Researcher: The target is competence protein ComEA from an unclassified Bermanella, with this sequence: MLFTIRLKRLSLCLLATMLCSMPVLAQTDDQNDAQPSAQPASKSTQVDINTANEAQLSQLSQVGKKKAQEIIRHRELNGPFKTVEDLVKVKGIGQNTLEKNRGRLLAGQ

The starting binder is a 120-residue nanobody: QVQLQESGGGLVQAGGSLRLSCAASGSTSGIVRMGWYRQAPGKQRELLASIFRSGTIIYADSVKDRFTISRDNAKNTVYLQINSLKPEDTAVYYCNSRKFETPSTIADYWGQGTQVTVSS

Computed backbone of the complex, before any changes:
Amino acid sequence: MLFTIRLKRLSLCLLATMLCSMPVLAQTDDQNDAQPSAQPASKSTQVDINTANEAQLSQLSQVGKKKAQEIIRHRELNGPFKTVEDLVKVKGIGQNTLEKNRGRLLAGQ
Amino acid sequence: QVQLQESGGGLVQAGGSLRLSCAASGSTSGIVRMGWYRQAPGKQRELLASIFRSGTIIYADSVKDRFTISRDNAKNTVYLQINSLKPEDTAVYYCNSRKFETPSTIADYWGQGTQVTVSS
């Protein structure tokens, strides 16, 4: 049985934002203690090597279609990467490629 | 093609344990991962545990202290030991295998599931 993973829970995110409309009335004095760890730009520019598809991986510097496929193959054969540094274990990816992309990489669990 | 057969489900009292088995047959040489999922009524199917060909094991946080996945390569069988069962563990438990069919094609195979019912 072939199963299509429909993880596109984008709809879930928009519902959550609707829920948050209520708290606005109470944060009087606390001024938004800026959620510094959760910068929206960071999630839109980061590539999670454990979940990214081929197209997303191919946007990394020095990572074309073949290297993106090798990343996916490696995580399928060996399990998720534990750190972004583990990316150098992938065929065709060395330290130079890792360093060029380091600021854009996540190894999510 | 891969065929998966689960067994070991049933009715058990809260606090009890069950050991689920999943035997793989057919063209199993390309399997790179086997795992266990469950689906309760009205809920989405959720991953519980995976074991990769490399031996790497991953657990969902919700079950990592109560569930243990293991493998017998000689029998092409994976097991899920489920301990300290709670009524909320009631679900159909599914075995999954992931296999490379070609260098660029990945397929998932699913068993028919085994019911686990935990009475309080």
């Amino acid at each position: 049985m072939l199963f299509t993973i429909r993880l596109k829970r984008l709809s879930l995110c928009l519902l959550a934002t609707m829920l948050c409309s209520m708290p606005v009335l109470a944060q009087t004095d606390d001024q938004n203690d800026a959620q510094p760890s959760a910068q929206p730009a960071s999630k839109s520019t980061q590539v999670d090597i454990n979940t990214a598809n081929e197209a997303q991986l191919s946007q990394l510097s020095q990572v074309g279609k073949k290297k993106a496929q090798e990343i996916i193959r490696h995580r399928e054969l060996n399990g998720p990467f534990k750190t972004v540094e583990d990316l150098v274990k992938v065929k065709g990816i060395g330290q130079n490629t890792l360093e060029k992309n380091r600021g854009r990489l996540l190894a999510g669990q | 093609q891969v065929q998966l057969q689960e067994s070991g489900g049933g009715l058990v009292q809260a606090g009890g344990s069950l050991r689920l088995s999943c035997a793989a047959s057919g063209s199993t040489s390309g399997i790179v991962r086997m795992g266990w999922y469950r689906q309760a009524p009205g809920k989405q199917r959720e991953l519980l545990a995976s074991i990769f060909r490399s031996g790497t094991i991953i657990y969902a946080d919700s079950v990592k202290d109560r569930f243990t996945i293991s493998r017998d390569n000689a029998k092409n069988t994976v097991y899920l030991q489920i301990n300290s069962l709670k009524p909320e563990d009631t679900a159909v438990y599914y075995c999954n295998s992931r296999k490379f069919e070609t260098p660029s094609t990945i397929a998932d195979y699913w068993g028919q599931g085994t019911q686990v019912t935990v009475s309080s």

Where do they meet?

Modeller: Mainly where a target helix carrying R73, E76, L77 and N78 runs into a loop at G79 and P80. Every structure and effect described here is computed rather than measured. Numbering runs sequentially along each chain, without an antibody scheme.

The binder's V32, in CDR1, rests against target E76 and L77. In CDR2, F52 covers the end of the helix, S54 and T56 hydrogen-bond to the backbone of target N78, and I58 meets target P80. In CDR3, R98 forms a salt bridge with target E76, F100 and I106 lie against the helix, and the P103 backbone hydrogen-bonds to target R73. Framework W110 touches target F3.

Researcher: Does a candidate with F52Y, T56N and F100L lose or gain affinity?

Modeller: Neither, by prediction, so the start remains the working design. The substitutions add a hydroxyl to the ring over target G79 and P80, offer an amide to target N78, and remove the ring against target R73, E76 and L77. The candidate cannot be placed reliably, so its contacts cannot show whether these changes are harmless or cancel out.

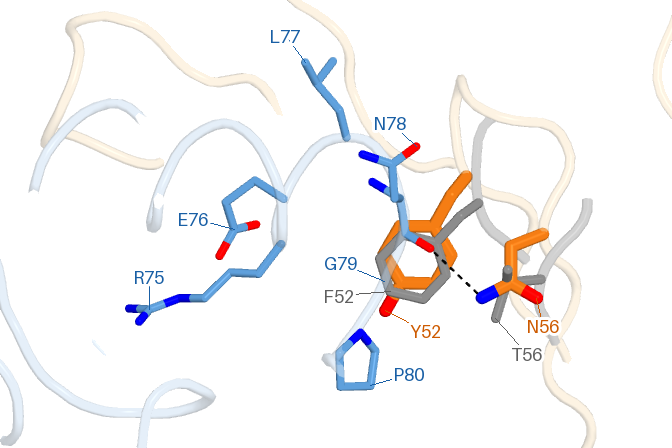
F52Y and T56N near target R75 to P80, with old side chains gray, new ones orange and target residues blue. Each close-up shows one of several predicted models, with close polar atoms joined by dashes; only those that persist from model to model count as bonds in the text.

Researcher: Does S104T with D108E retain, exceed or fall short of the working design's binding?

Modeller: It is predicted to retain it, and is not adopted. Both CDR3 changes are conservative: S104 has no stable contact, and D108 only grazes target L2 and F3. There may be little to disturb, although the new contacts are uncertain.

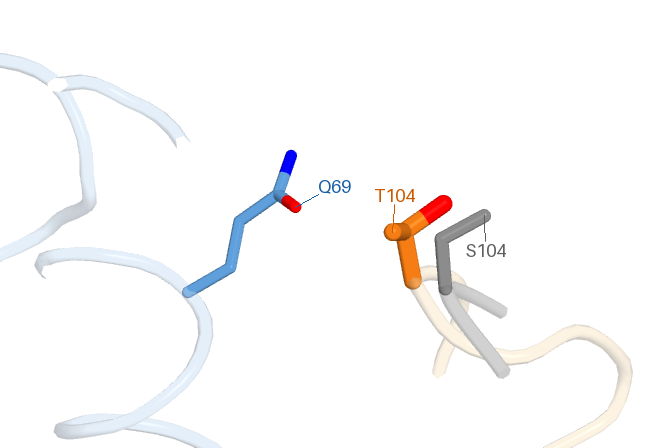
S104T near target Q69.

Researcher: What are S54G and I58N likely to do to binding?

Modeller: Diminish it, the prediction says. Glycine removes the hydroxyl available to target N78, and asparagine puts a polar group where isoleucine meets target P80. No dependable arrangement emerges, but losing that nonpolar contact is a plausible cost.

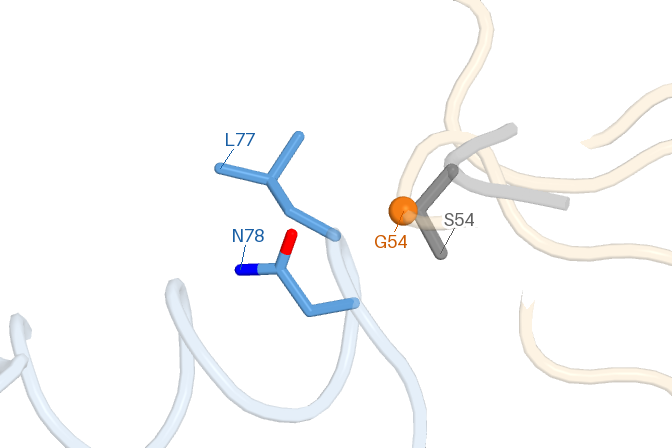
S54G beside target L77 and N78.

Researcher: What would you expect from F52S and Y109W?

Modeller: Expect weaker binding. Serine is too small to cover target E76 and N78 to P80 as phenylalanine does. Y109, in CDR3, has no lasting contact, so I suspect the lost ring, though the candidate's geometry is unresolved.

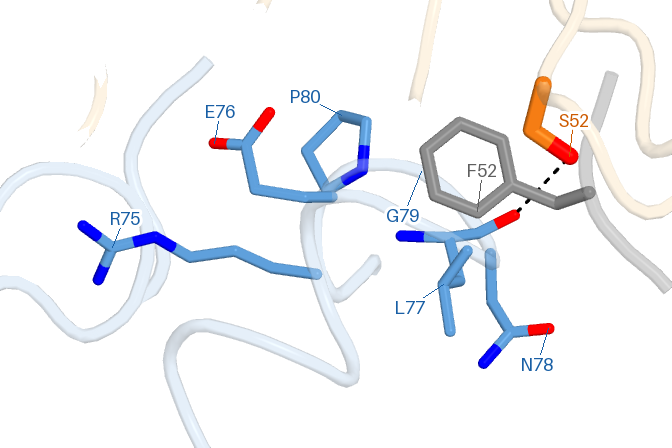
F52S beside target R75 to P80.

Researcher: Do F52Q and R98N lose or gain affinity?

Modeller: They lose predicted affinity. Glutamine replaces the flat ring with a flexible polar chain, and neutral asparagine cannot keep the salt bridge to target E76. Either could matter, and where the new side chains settle is unclear.

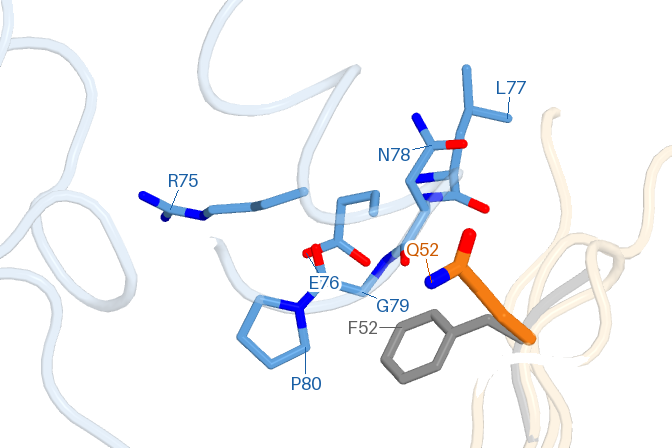
F52Q laid onto the working design's pose, near target R75 to P80.

Researcher: Does S54P with D108E match, exceed or fall short of the working design?

Modeller: Its modelled binding falls short. Since D108E is tolerated alongside S104T, suspicion falls on proline, which restricts the CDR2 backbone and has no hydrogen-bond donor for target N78. There is no trustworthy structure to confirm that.

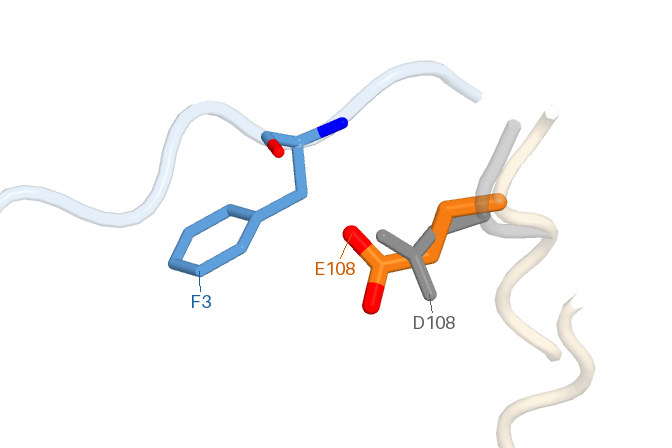
D108E laid onto the working design's pose, near target F3.

Researcher: What are V32I and T102L likely to do?

Modeller: They are predicted to weaken binding. Isoleucine adds bulk where V32 already meets target E76 and L77, while leucine adds a greasy side chain at a CDR3 position with no steady partner. Crowding at position 32 is possible, but the new contacts are unknown.

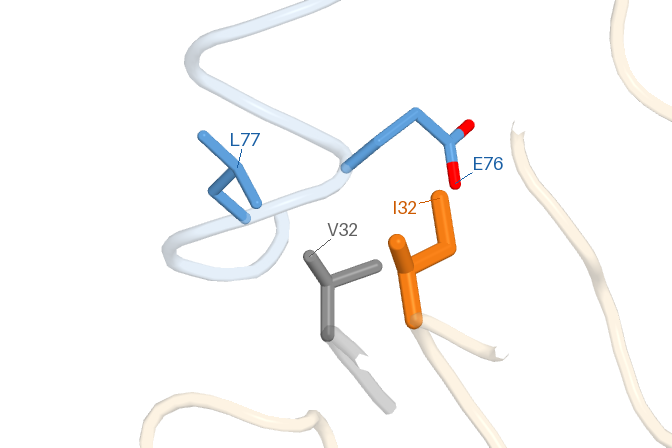
V32I beside target E76 and L77.

Researcher: What would you expect with F52L, I58F and R98G?

Modeller: Expect binding to drop. The ring over the helix end goes, a bulkier residue replaces the partner of target P80, and the charge facing target E76 disappears. With no settled placement, these effects cannot be separated.

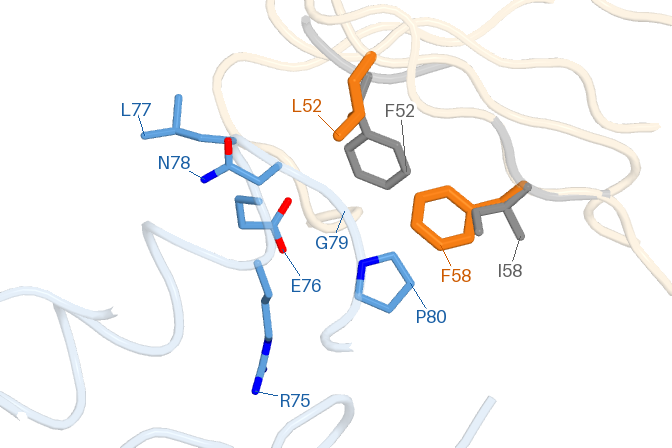
F52L and I58F laid onto the working design's pose, near target R75 to P80.

Researcher: Is affinity lost or gained with I58E, F100L and T105H?

Modeller: Lost, by prediction. Glutamate brings a charge to the nonpolar contact with target P80, and leucine offers the helix less surface than F100. T105, in CDR3, has no regular contact. Since I58N also appears in a losing candidate, position 58 may prefer a hydrocarbon side chain, though this candidate's orientation is uncertain.

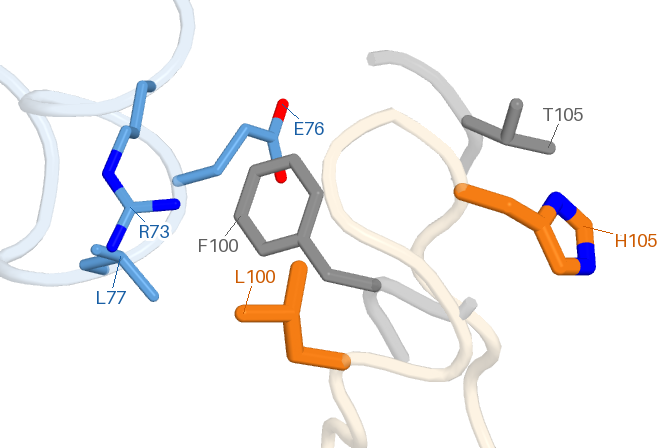
F100L and T105H with target R73, E76 and L77.

Researcher: Does the R53L, S54T and R98V candidate retain, exceed or fall short of the current binding?

Modeller: It is computed to fall short. R53, in CDR2, only brushes target L77, and threonine keeps a hydroxyl for target N78 while adding a branch. Valine gives up the salt bridge to target E76, the most obvious chemical loss, but no reliable geometry establishes the cause.

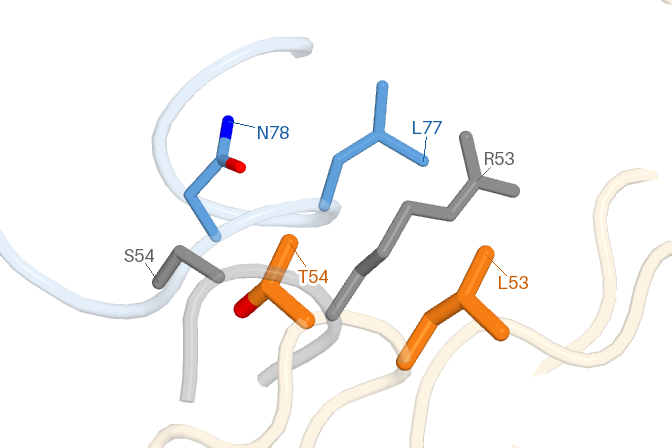
S54T and R53L beside target L77 and N78.

Researcher: What is the likely effect of V32R and D108M?

Modeller: Lower predicted binding. Arginine might seem a partner for target E76, but no convincing complex shows that pairing, and it may be too long for the spot valine fills. Methionine removes a charge that only skims target L2 and F3.

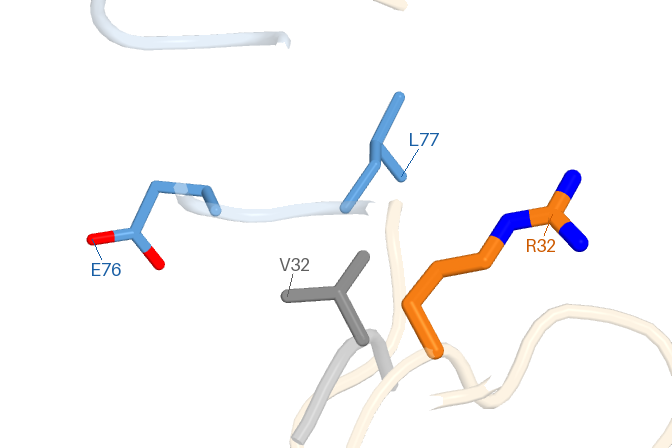
V32R beside target E76 and L77.

Researcher: What should I expect from I58Q, F100Y and I106V?

Modeller: Expect weaker binding. The partner of target P80 becomes polar, the ring against the helix gains a hydroxyl, and the side chain on target E76 shortens. This fits the suspected preference at position 58, but the contacts are too uncertain to assign blame.

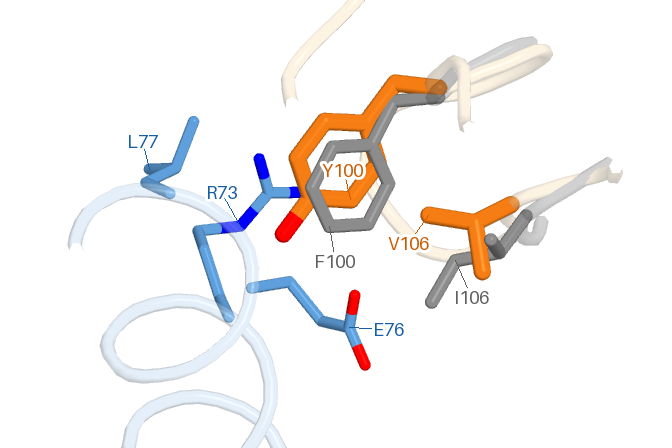
F100Y and I106V laid onto the working design's pose, near target R73, E76 and L77.

Researcher: Do F52M, P103L and A107L gain or lose affinity?

Modeller: They are predicted to lose it. Methionine is hydrophobic but lacks the flat face of F52. Leucine at 103 loosens the backbone that bonds to target R73, while leucine at 107 enlarges a CDR3 residue with no consistent contact. How they would sit is unresolved.

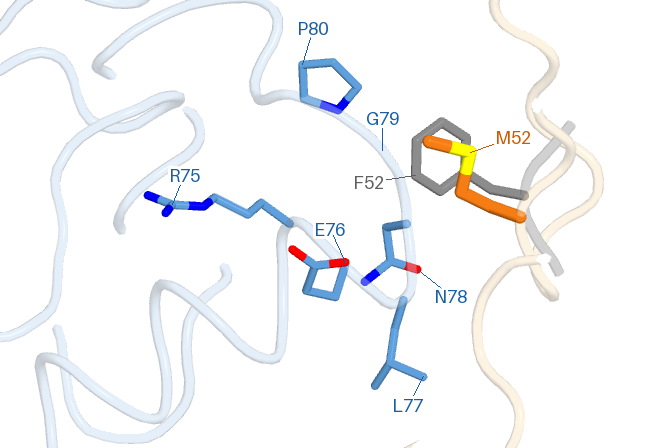
F52M beside target R75 to P80.

Researcher: With F52N, T56L and R98Y, does binding hold, rise or fall?

Modeller: It falls in the prediction, leaving the start as the working design. The candidate surrenders the ring over the target loop, the hydroxyl facing target N78 and the charge paired with target E76, with no credible replacement contacts.

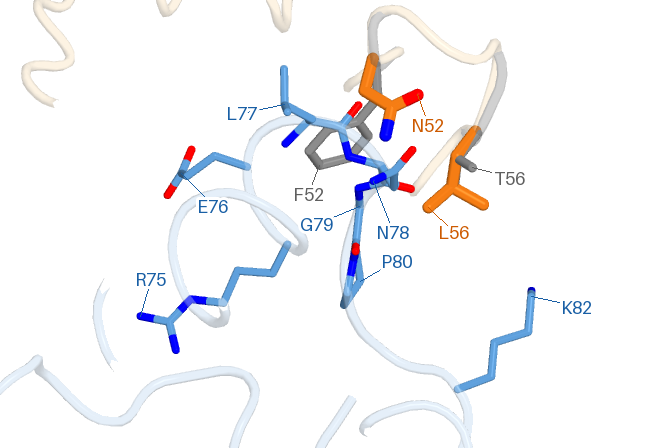
F52N and T56L laid onto the working design's pose, near target R75 to P80 and K82.

Researcher: What are S54G and T56N likely to do together?

Modeller: They are predicted to enhance binding, and this becomes the working design. The binder shifts: G54 makes a backbone-to-backbone hydrogen bond with target L77, replacing serine's bond to target N78, while N56 keeps a bond to that N78 backbone. Binder F52 loses contact with target E76.

Glycine's small size and flexibility may let CDR2 approach the helix end, where backbone groups are typically free to pair. Each substitution also appears in an earlier candidate that brings no gain, so the accompanying changes seem to matter.

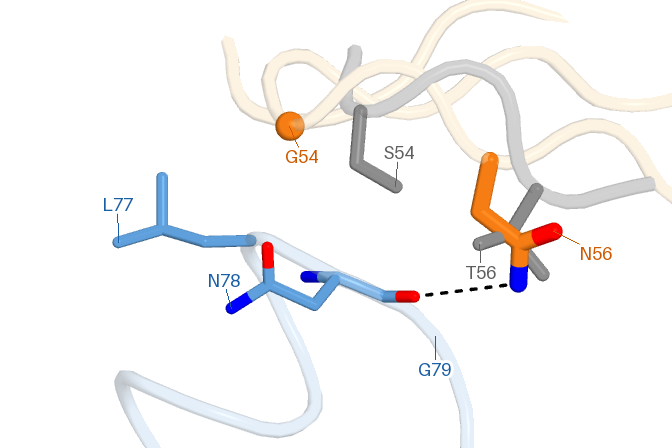
S54G and T56N beside target L77, N78 and G79.

Researcher: What would you expect on adding F52Y, S104V and I106T?

Modeller: Expect much stronger binding, and all three carry forward. Y52 keeps the ring's contacts with target L77, N78 and G79 and also reaches P80. Where serine has no stable partner, V104 rests on target Q69 and I72, and neighbouring binder P103 now meets Q69 too. T106 stays against target E76.

Valine's nonpolar branches plausibly extend the interface along the helix, which the more polar threonine tried earlier may do less well. Still, no candidate isolates any of the three.

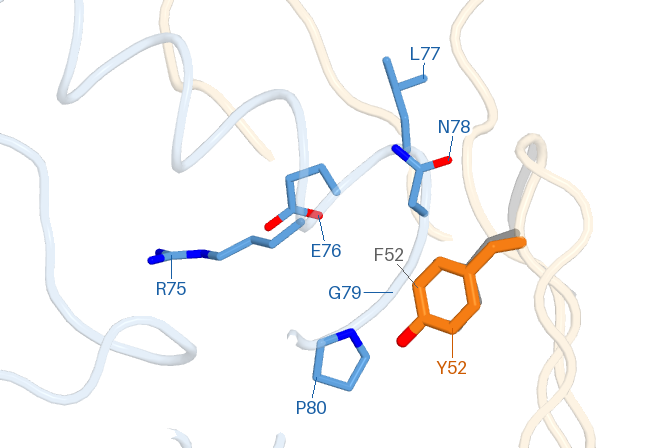
F52Y beside target R75 to P80.

Researcher: Do V32F and N56Q lose or gain affinity against that design?

Modeller: They lose a great deal of predicted affinity, and neither is kept. Phenylalanine is far larger than the valine against target E76 and L77, and glutamine lengthens the amide side chain that bonds to target N78. Crowding and a misplaced hydrogen bond are both reasonable guesses, as the candidate has no clear docking position.

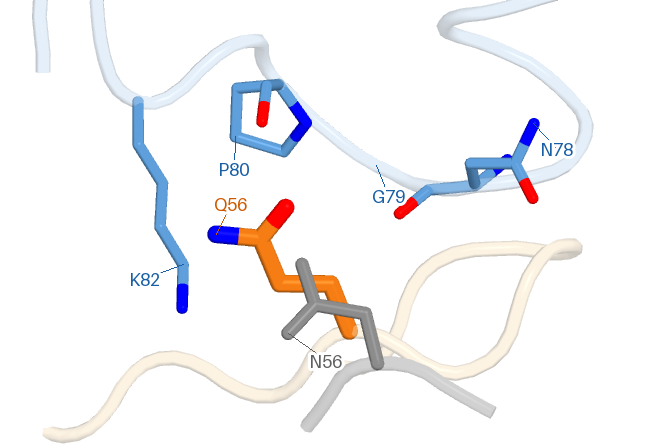
N56Q near target N78, G79, P80 and K82.

Researcher: Does T102G with P103V retain, exceed or fall short of the working design's binding?

Modeller: It is predicted to exceed it, and both are kept. G102 lightly touches target R73, where threonine has no steady contact. V103 preserves proline's contact with target Q69 and restores the backbone hydrogen bond to target R73 seen at the start. Binder F100 also regains target L77. A more flexible CDR3 may settle better on the helix, though P103L appears in a losing candidate, so removing proline is no guarantee.

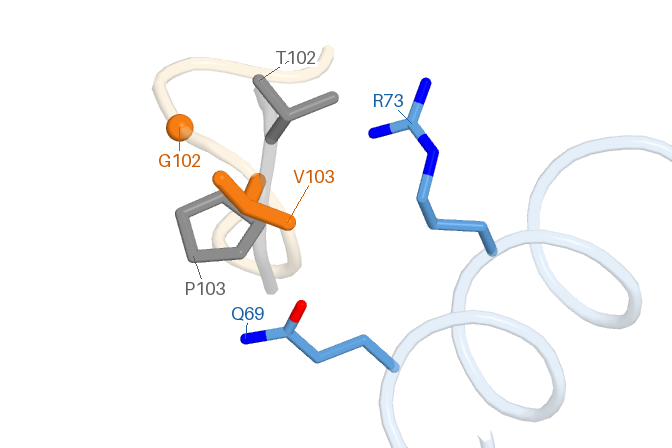
P103V and T102G beside target Q69 and R73.

Researcher: Which design comes out best overall?

Modeller: The one carrying F52Y, S54G, T56N, T102G, P103V, S104V and I106T. Its predicted binding is far better than the start's, and its interface is modelled with confidence. Its sequence is: QVQLQESGGGLVQAGGSLRLSCAASGSTSGIVRMGWYRQAPGKQRELLASIYRGGNIIYADSVKDRFTISRDNAKNTVYLQINSLKPEDTAVYYCNSRKFEGVVTTADYWGQGTQVTVSS

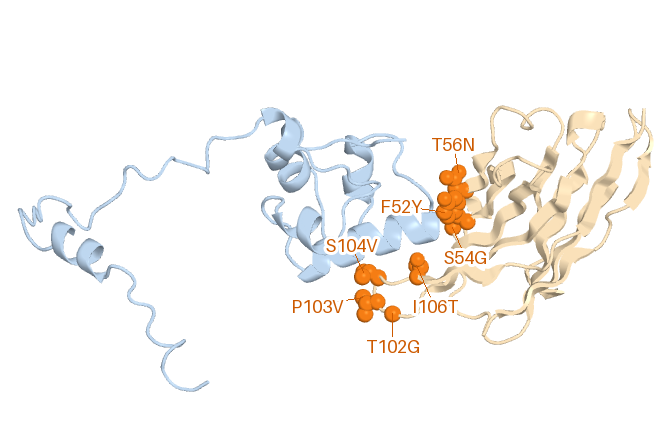
The whole final complex, with the target pale blue, the binder pale orange and side chains that differ from the start as orange spheres.

Researcher: What does this target want from a binder?

Modeller: The predictions favor a CDR2 fitted to the helix end: an aromatic ring at 52 over target L77 to G79, glycine at 54 together with asparagine at 56 to bond with the target backbone, and isoleucine at 58 against target P80. Around target E76, they favor keeping compact V32, positively charged R98 and the F100 ring, with threonine acceptable at 106. Along the helix, they favor glycine at 102 followed by valines at 103 and 104, reaching target Q69, I72 and R73.

They disfavor candidates that enlarge position 32, remove the ring at 52, put proline or threonine at 54, use leucine or glutamine at 56, make 58 polar or aromatic, or drop the charge at 98. Because every substitution comes with others, these preferences are inferred from combinations.